Editing a minibinder against an archaeal cyclophilin TM1367-like domain-containing protein

Target, cyclophilin TM1367-like domain-containing protein: MIIILFIDASRGLSHGKSVRPIYLGQPAIVILSDRPGSEVSRPRVVFSIEGVGDATGEFHRFASPRTADAILRQVPIGGRIVRYGEEIYFQISVKAPSENPRTSIEVGGIAYWPMGSAVCVFYGPTKPYSPVNRLGKITQGLELFRNVKEGTIVTIRKG

Starting binder: MNKFPNQKTLEWKKFKDENGKTKYALLFKDGKNYLVELNIEGSDTEVKVYLKDLKQAKKTFKRTVELGKTLTMREVAETVAEELAEEAKQ

Predicted structure:
């Protein structure tokens, strides 16, 4: 049996510098990594905003793991944008209960709103209407949400 | 079709270490394999332990939480690796 410990110190502009563990019949592999964007705990998503463009985000399973699991299982998934203060939301087909509820979300944050069964994106400081389950953050293209028109179709897809 | 892999969170724990840093431990089922992961708030550093066996994965998850309370991320990775290697010799 071989246990392999990796320290991934290589990062920067190469998005393809990803080390996937190869399962070689060993009972276990241990990896120490300092690279963000783990496919498991920090899966990448794209918000495709019809007629506008794409924003890139990152879900953080550790924030609301059951909510994140439920949504990611149904990707691609989407709805029509509604505006509220400096956030948008769109109802999705996933229904999930309250999980680690937050009454505030950072600018750039992504959350799930149980009351509305909706995904929310916060492009400015706005208090959610009611407690939300934090899902992650927008990593690129946050500004695209600022000017989006009500009713615009947005789809979350795998990044 | 661009779908996420068949992954499921089996266990999850948020805790503070002795230095007051918030850490998250997760146990995932990822296809035929299990993943124990330790994350620390405010850092990109992660410990990932891939395992074949659910019983071993649950044991490792509990151990990872225990170790994470007092050890650095590197020390956790090294200690878990050493313990798993020792178990395999038996």
């Amino acid at each position: 049996m071989i246990i392999i410990l990796f320290i991934d110190a290589s990062r920067g502009l190469s998005h393809g510098k990803s080390v996937r563990p190869i399962y070689l019949g060993q009972p276990a592999i241990v990896i120490l990594s300092d690279r963000p964007g783990s496919e498991v705990s920090r899966p990448r998503v794209v918000f495709s905003i019809e007629g506008v463009g794409d924003a890139t985000g990152e879900f953080h399973r550790f924030a609301s793991p059951r909510t994140a699991d439920a949504i990611l299982r149904q990707v691609p998934i989407g709805g029509r944008i509604v505006r509220y203060g400096e956030e948008i939301y769109f109802q999705i087909s996933v229904k999930a209960p309250s999980e680690n509820p937050r009454t505030s979300i950072e600018v750039g944050g992504i959350a799930y709103w149980p009351m509305g069964s909706a995904v929310c994106v916060f492009y400015g400081p706005t208090k959610p209407y009611s407690p939300v389950n934090r899902l992650g953050k927008i990593t690129q293209g946050l500004e695209l949400f600022r000017n989006v028109k009500e009713g615009t179709i947005v789809t979350i897809r795998k990044g | 079709m661009n779908k996420f892999p068949n992954q499921k969170t089996l266990e999850w724990k948020k805790f503070k270490d002795e230095n007051g840093k918030t850490k998250y431990a997760l146990l995932f089922k990822d296809g035929k394999n299990y993943l124990v992961e330790l994350n620390i708030e405010g850092s990109d550093t992660e410990v990932k332990v891939y395992l074949k066996d659910l019983k071993q994965a649950k044991k490792t998850f509990k151990r990872t939480v225990e170790l994470g309370k007092t050890l650095t991320m590197r020390e956790v990775a090294e200690t878990v690796a050493e313990e798993l290697a020792e178990e395999a010799k038996q």

Every structure and effect described here is predicted by computation, not measured.

1. What does F4Y/E46I/Y50R do? Binder loop residue Phe4 rests against target Pro43, Val45, Leu72, Val75 and Lys158. On binder strand 4, Glu46 forms a salt bridge with target Arg42, and Tyr50 contacts target Pro21 and Ile31. Prediction: The variant underperforms in silico and is dropped. It has no reliable pose, and no single edit can be blamed.

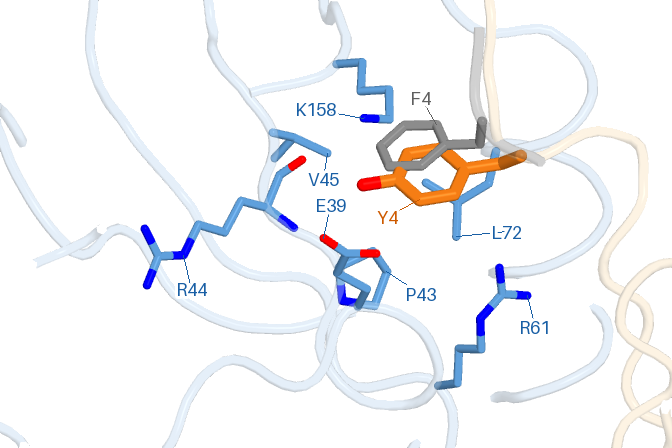
F4Y, overlaid on the parent's pose, with the old side chain gray, the new one orange, and target residues including Pro43, Leu72 and Lys158 blue. These views use one predicted model apiece and draw its polar contacts as dashes; the discussion ignores those that don't recur across predictions.

2. On binder strand 3, Asn39 only grazes target Ser41, Arg42 and Phe62. How does N39H fare? Prediction: The edit is predicted to improve binding and enters the parent sequence. The histidine settles against target Phe62, probably a favorable meeting of rings, and binder Trp12 gains contact with target Asn100.

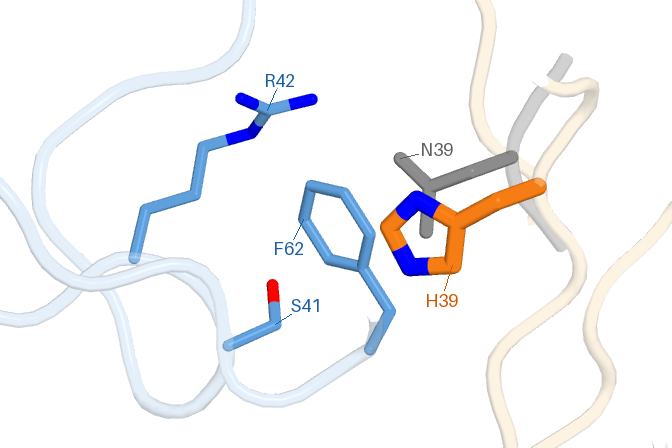
N39H beside target Ser41, Arg42 and Phe62.

3. Binder Glu46 pairs its backbone with target Ser33 and lies near both Arg42 and the like-charged Glu39 of the target. What if E46R reverses its charge? Prediction: Modelled binding is far weaker, so glutamate stays. No dependable pose emerges; repulsion from target Arg42 plausibly replaces the salt bridge.

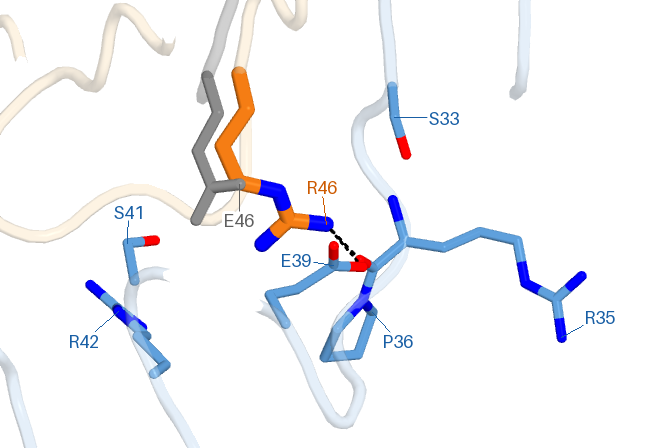
E46R near target Ser33, Glu39 and Arg42.

4. What follows from L84P, in binder helix 2, where the leucine touches target Ile7? Prediction: Computed binding is about the same, and the edit is not kept. The proline has no steady target contact, and binder Ala81 and Ala85 lose contacts too, suggesting that this patch contributes little.

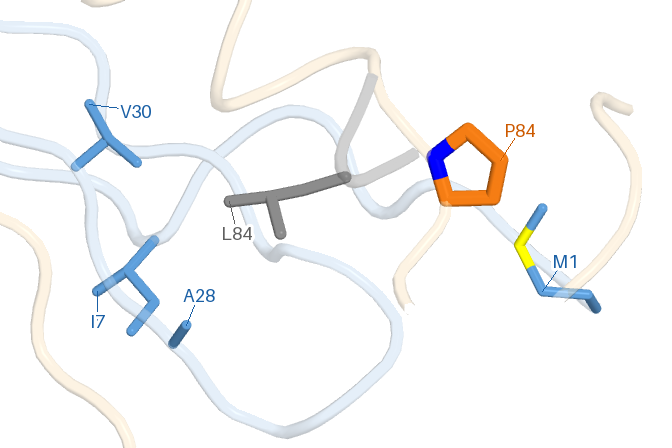
L84P with target Ile7, Ala28 and Val30.

5. Binder Leu26, on strand 2, lies against target Phe62 and Pro65. What comes of shortening it with L26V? Prediction: The variant outperforms in silico and becomes the parent sequence. Valine only brushes target Phe62, but binder Lys14 and Tyr24 gain hydrogen bonds to target Asn100, and binder Glu41 a salt bridge to target Arg102. Less bulk may let the sheet settle toward that loop.

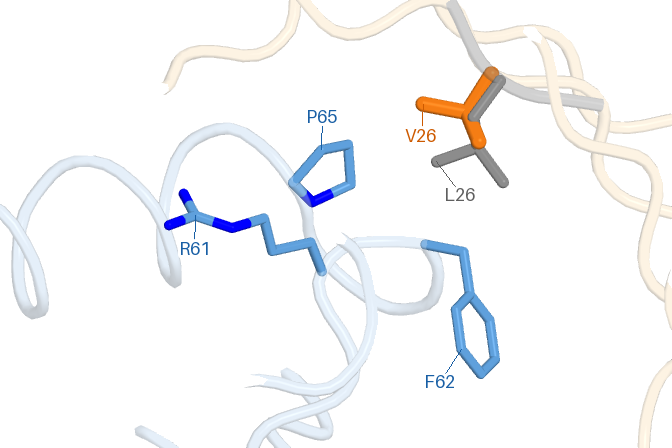
L26V beside target Arg61, Phe62 and Pro65.

6. How does H39P affect the design, given that binder His39 leans on target Phe62? Prediction: It is expected to impair binding greatly and is discarded. Proline still touches that ring, but binder Lys14 and Tyr24 lose their hydrogen bonds to target Asn100. Lacking a backbone NH, proline may distort the sheet.

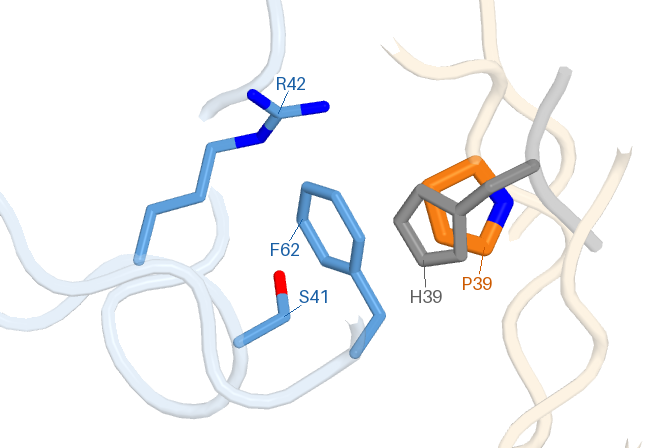
H39P with target Ser41, Arg42 and Phe62.

7. Binder Phe28, on strand 2, covers target Val40, Ser41 and Arg61. Does adding a hydroxyl through F28Y matter? Prediction: Modelled binding is essentially unchanged, and the parent sequence stands. Tyrosine keeps those contacts and hydrogen-bonds to the backbone of target Phe62, while binder Trp12 loses its bond there, so gains and losses may cancel.

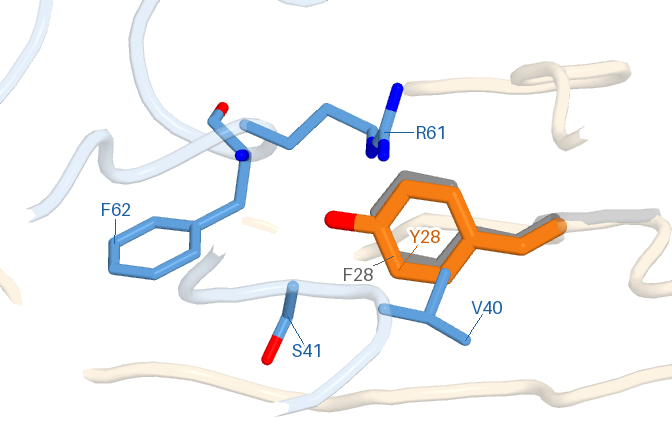
F28Y among target Val40, Ser41, Arg61 and Phe62.

8. What about P5K/F28W/K32D? It enlarges the same binder Phe28 and changes two binder loop residues: Pro5, which skims target Lys158, and Lys32, which has no steady partner. Prediction: Computed binding is stronger, and all three edits are carried forward. Binder Lys5 reaches target Arg73, the tryptophan retains target Val40, Ser41 and Arg61, and the aspartate stays unengaged. The new contact or larger ring could help, but neither is tested alone.

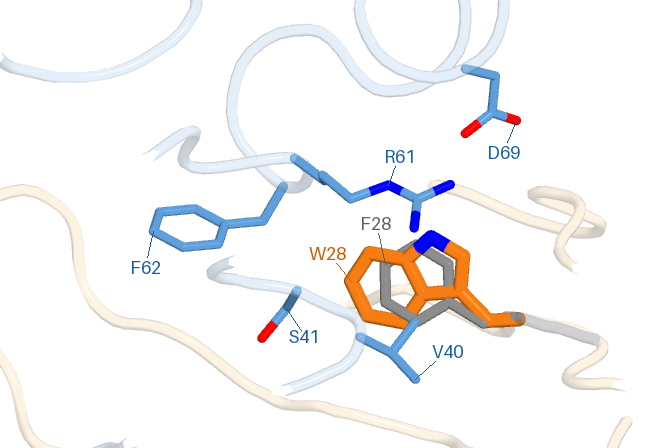
F28W among target Val40, Ser41 and Arg61.

9. Besides its salt bridge to target Arg42, binder Glu46 touches target Pro36. How does an aromatic ring, E46F, do here? Prediction: It underperforms heavily in silico and is rejected. The backbone bond to target Ser33 survives, but both other contacts vanish. Binder Asp44 picks up target Arg42 without rescuing the design, suggesting that the acid matters specifically at position 46.

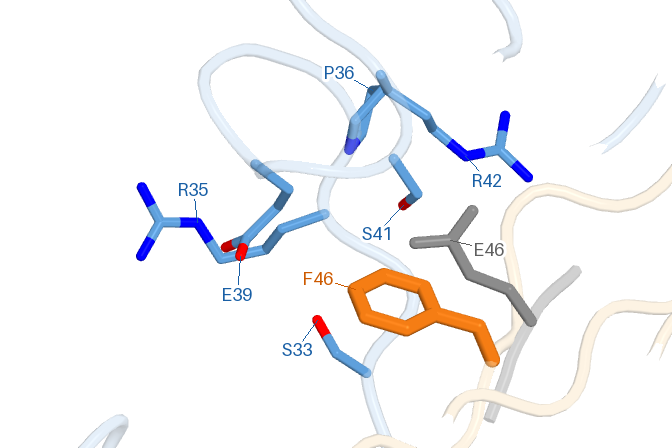
E46F near target Ser33, Pro36 and Arg42.

10. Binder loop residue Ser43 hardly reaches target Arg42. What does another acid, S43E, bring? Prediction: Modelled binding holds level, and serine stays. The glutamate is equally marginal and forms no salt bridge, so nearby opposite charge seems insufficient by itself.

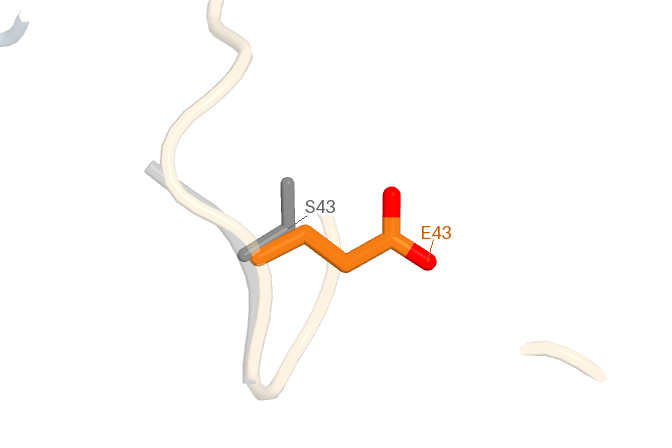
S43E, with no target residue close enough to draw.

11. What happens to binder strand 4 with V47I/Y50K/L51A? Its Val47 grazes target Val30, Ile31 and Leu32, its Tyr50 lies on target Ile31, and its Leu51 skims target Pro27 and Ala28. Prediction: The set is expected to impair binding and is left behind. Isoleucine remains marginal, alanine makes no steady contact, and lysine keeps the backbone bond to target Ile29 but leaves Ile31. Lost hydrophobic contact may contribute, though the edits cannot be separated.

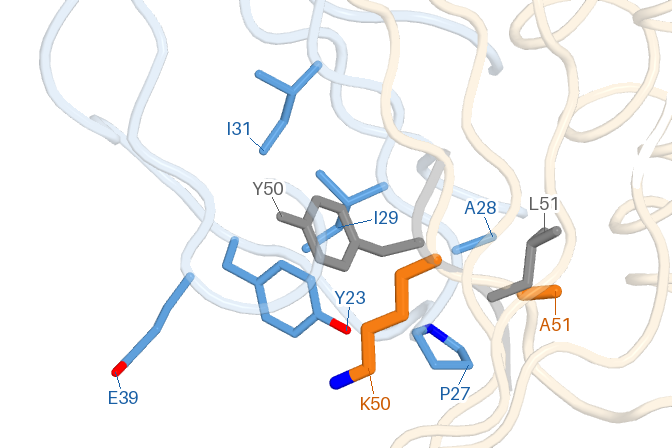
Y50K/L51A with target Pro27, Ala28, Ile29 and Ile31.

12. Binder Tyr24, on strand 2, touches target Phe62 and hydrogen-bonds to target Asn100 and Arg102. Binder Leu10 (strand 1) and Met73 (helix 2) brush target Arg66 and Leu32, respectively. How does L10Y/Y24L/M73W fare? Prediction: Computed binding is much weaker, and none is kept. The binder cannot be placed reliably. Losing the Tyr24 ring and hydroxyl is one possible cause, added bulk at the other sites another.

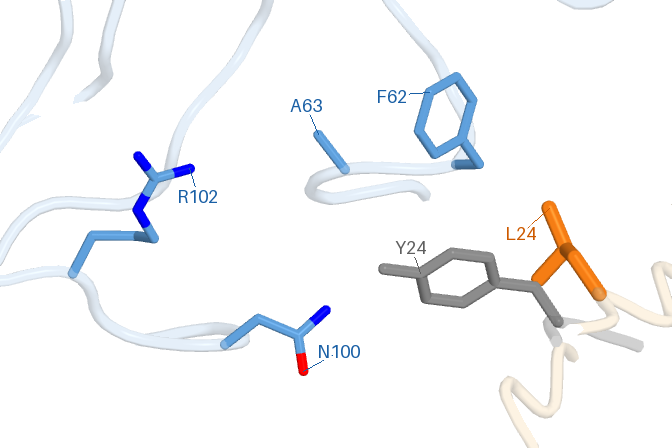
Y24L beside target Phe62, Asn100 and Arg102.

13. What is the effect of Q7M/E41M/K52F? Binder Gln7, on strand 1, hydrogen-bonds to target Arg61; in the binder's loops, Glu41 pairs with target Arg102 and Lys52 touches target Tyr23. Prediction: The variant greatly underperforms in silico and is dropped. Its pose is uncertain. Nonpolar side chains cannot make those polar bonds, which may explain the loss without singling out an edit.

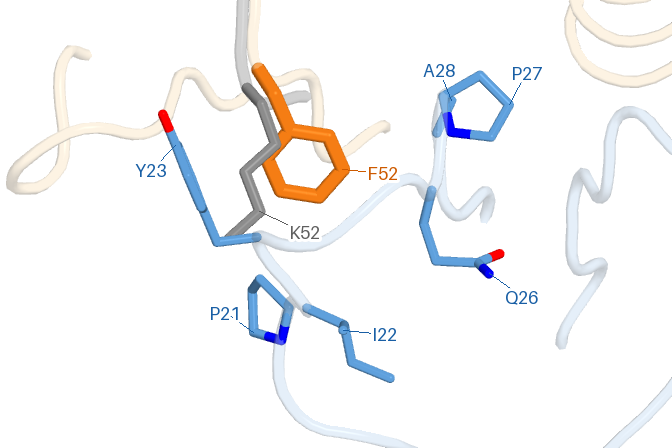
K52F near target Pro21, Tyr23 and Gln26.

14. Binder Glu37, on strand 3, hydrogen-bonds to target Ser41. Does E37D, one carbon shorter, make a difference? Prediction: Modelled binding is far weaker, so glutamate remains. Aspartate keeps the bond, yet binder Thr9 and Trp12 lose hydrogen bonds to target Arg66 and Phe62, respectively. The shorter reach perhaps shifts the sheet.

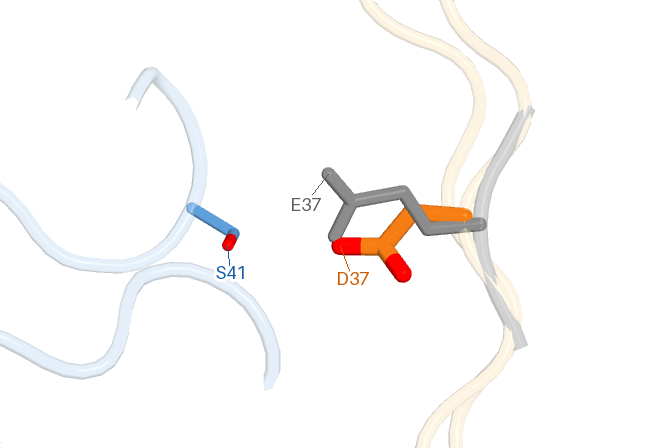
E37D beside target Ser41.

15. What does K14T do on binder strand 1, where the lysine touches and hydrogen-bonds to target Asn100? Prediction: It is expected to impair binding sharply and is not adopted. Threonine keeps both interactions, so local contacts do not explain the result. Farther away, binder Phe4, Lys5 and Gln7 lose contacts, hinting at a shifted pose.

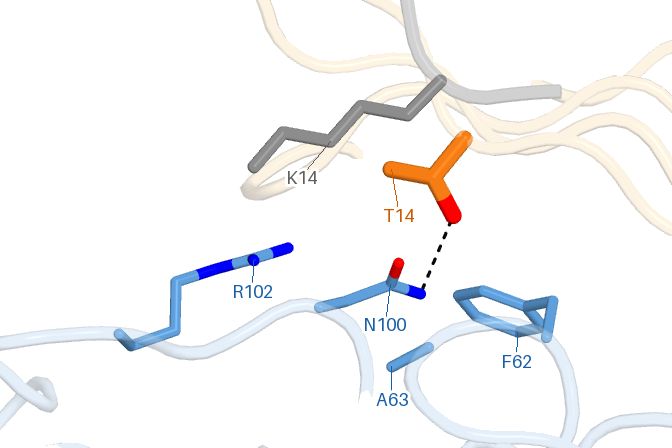
K14T with target Phe62, Asn100 and Arg102.

16. Binder Val26 now rests on target Phe62. How does offering that ring an aromatic partner, V26Y, turn out? Prediction: Computed binding is much weaker, and valine stays. Tyrosine contacts target Phe62 and bonds to its backbone, while binder Trp12 loses that bond and its contact with target Asn100. Crowding is a likely reason, consistent with valine outperforming leucine in silico.

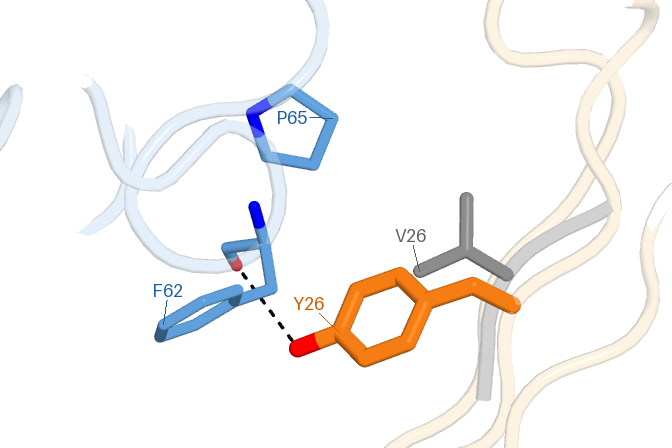
V26Y beside target Phe62 and Pro65.

17. Binder Thr9, on strand 1, touches target Pro65 and hydrogen-bonds through its backbone to target Arg66 and Asp69, and through its hydroxyl to that same aspartate. What does T9Y change? Prediction: The variant underperforms by a wide margin in silico and is set aside. Tyrosine lies against target Pro65 and Arg66 without those bonds; its bulk probably holds the strand off the target helix.

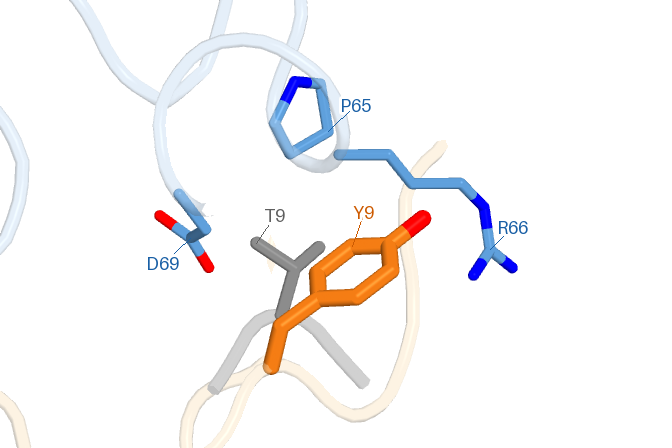
T9Y with target Pro65, Arg66 and Asp69.

The best design carries P5K/L26V/F28W/K32D/N39H. Its interface is confidently modelled, and its predicted binding is far stronger than at the start.

Final binder: MNKFKNQKTLEWKKFKDENGKTKYAVLWKDGDNYLVELHIEGSDTEVKVYLKDLKQAKKTFKRTVELGKTLTMREVAETVAEELAEEAKQ

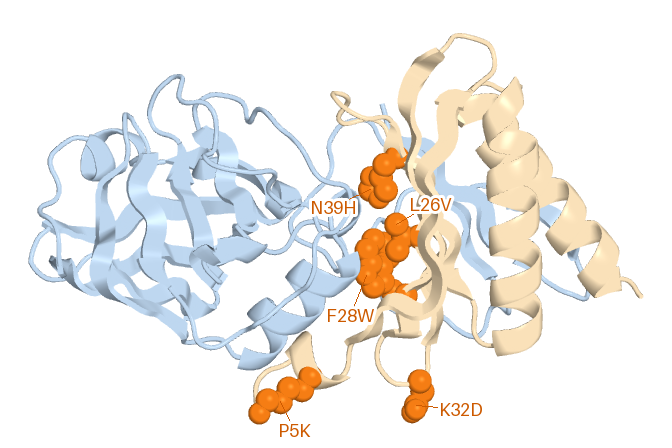
The final complex, with the target pale blue, the binder pale orange and the changed side chains as orange spheres.

The predictions favor a binder sheet fitted closely around target Phe62, with histidine at binder position 39, a small hydrophobic residue at 26, and aromatic Trp12 and Tyr24 alongside. An aromatic ring at binder position 28 covers target Val40 and Arg61, while binder Phe4 lies against target Pro43 and Leu72. Binder strand 4 pairs with the backbone of target Ile29, Ile31 and Ser33.

They also favor polar side chains of suitable length and charge: binder Glu46 for target Arg42, binder Thr9 for target Asp69, binder Glu37 for target Ser41, and binder Lys14 for target Asn100. Binder Gln7, Glu41 and Tyr50 seem worth keeping, though they are changed only in combinations. In the binder, the predictions argue against bulky rings at 9 or 26, proline at 39, removing the acid at 46, and shortening 14 or 37, even when the local hydrogen bond survives.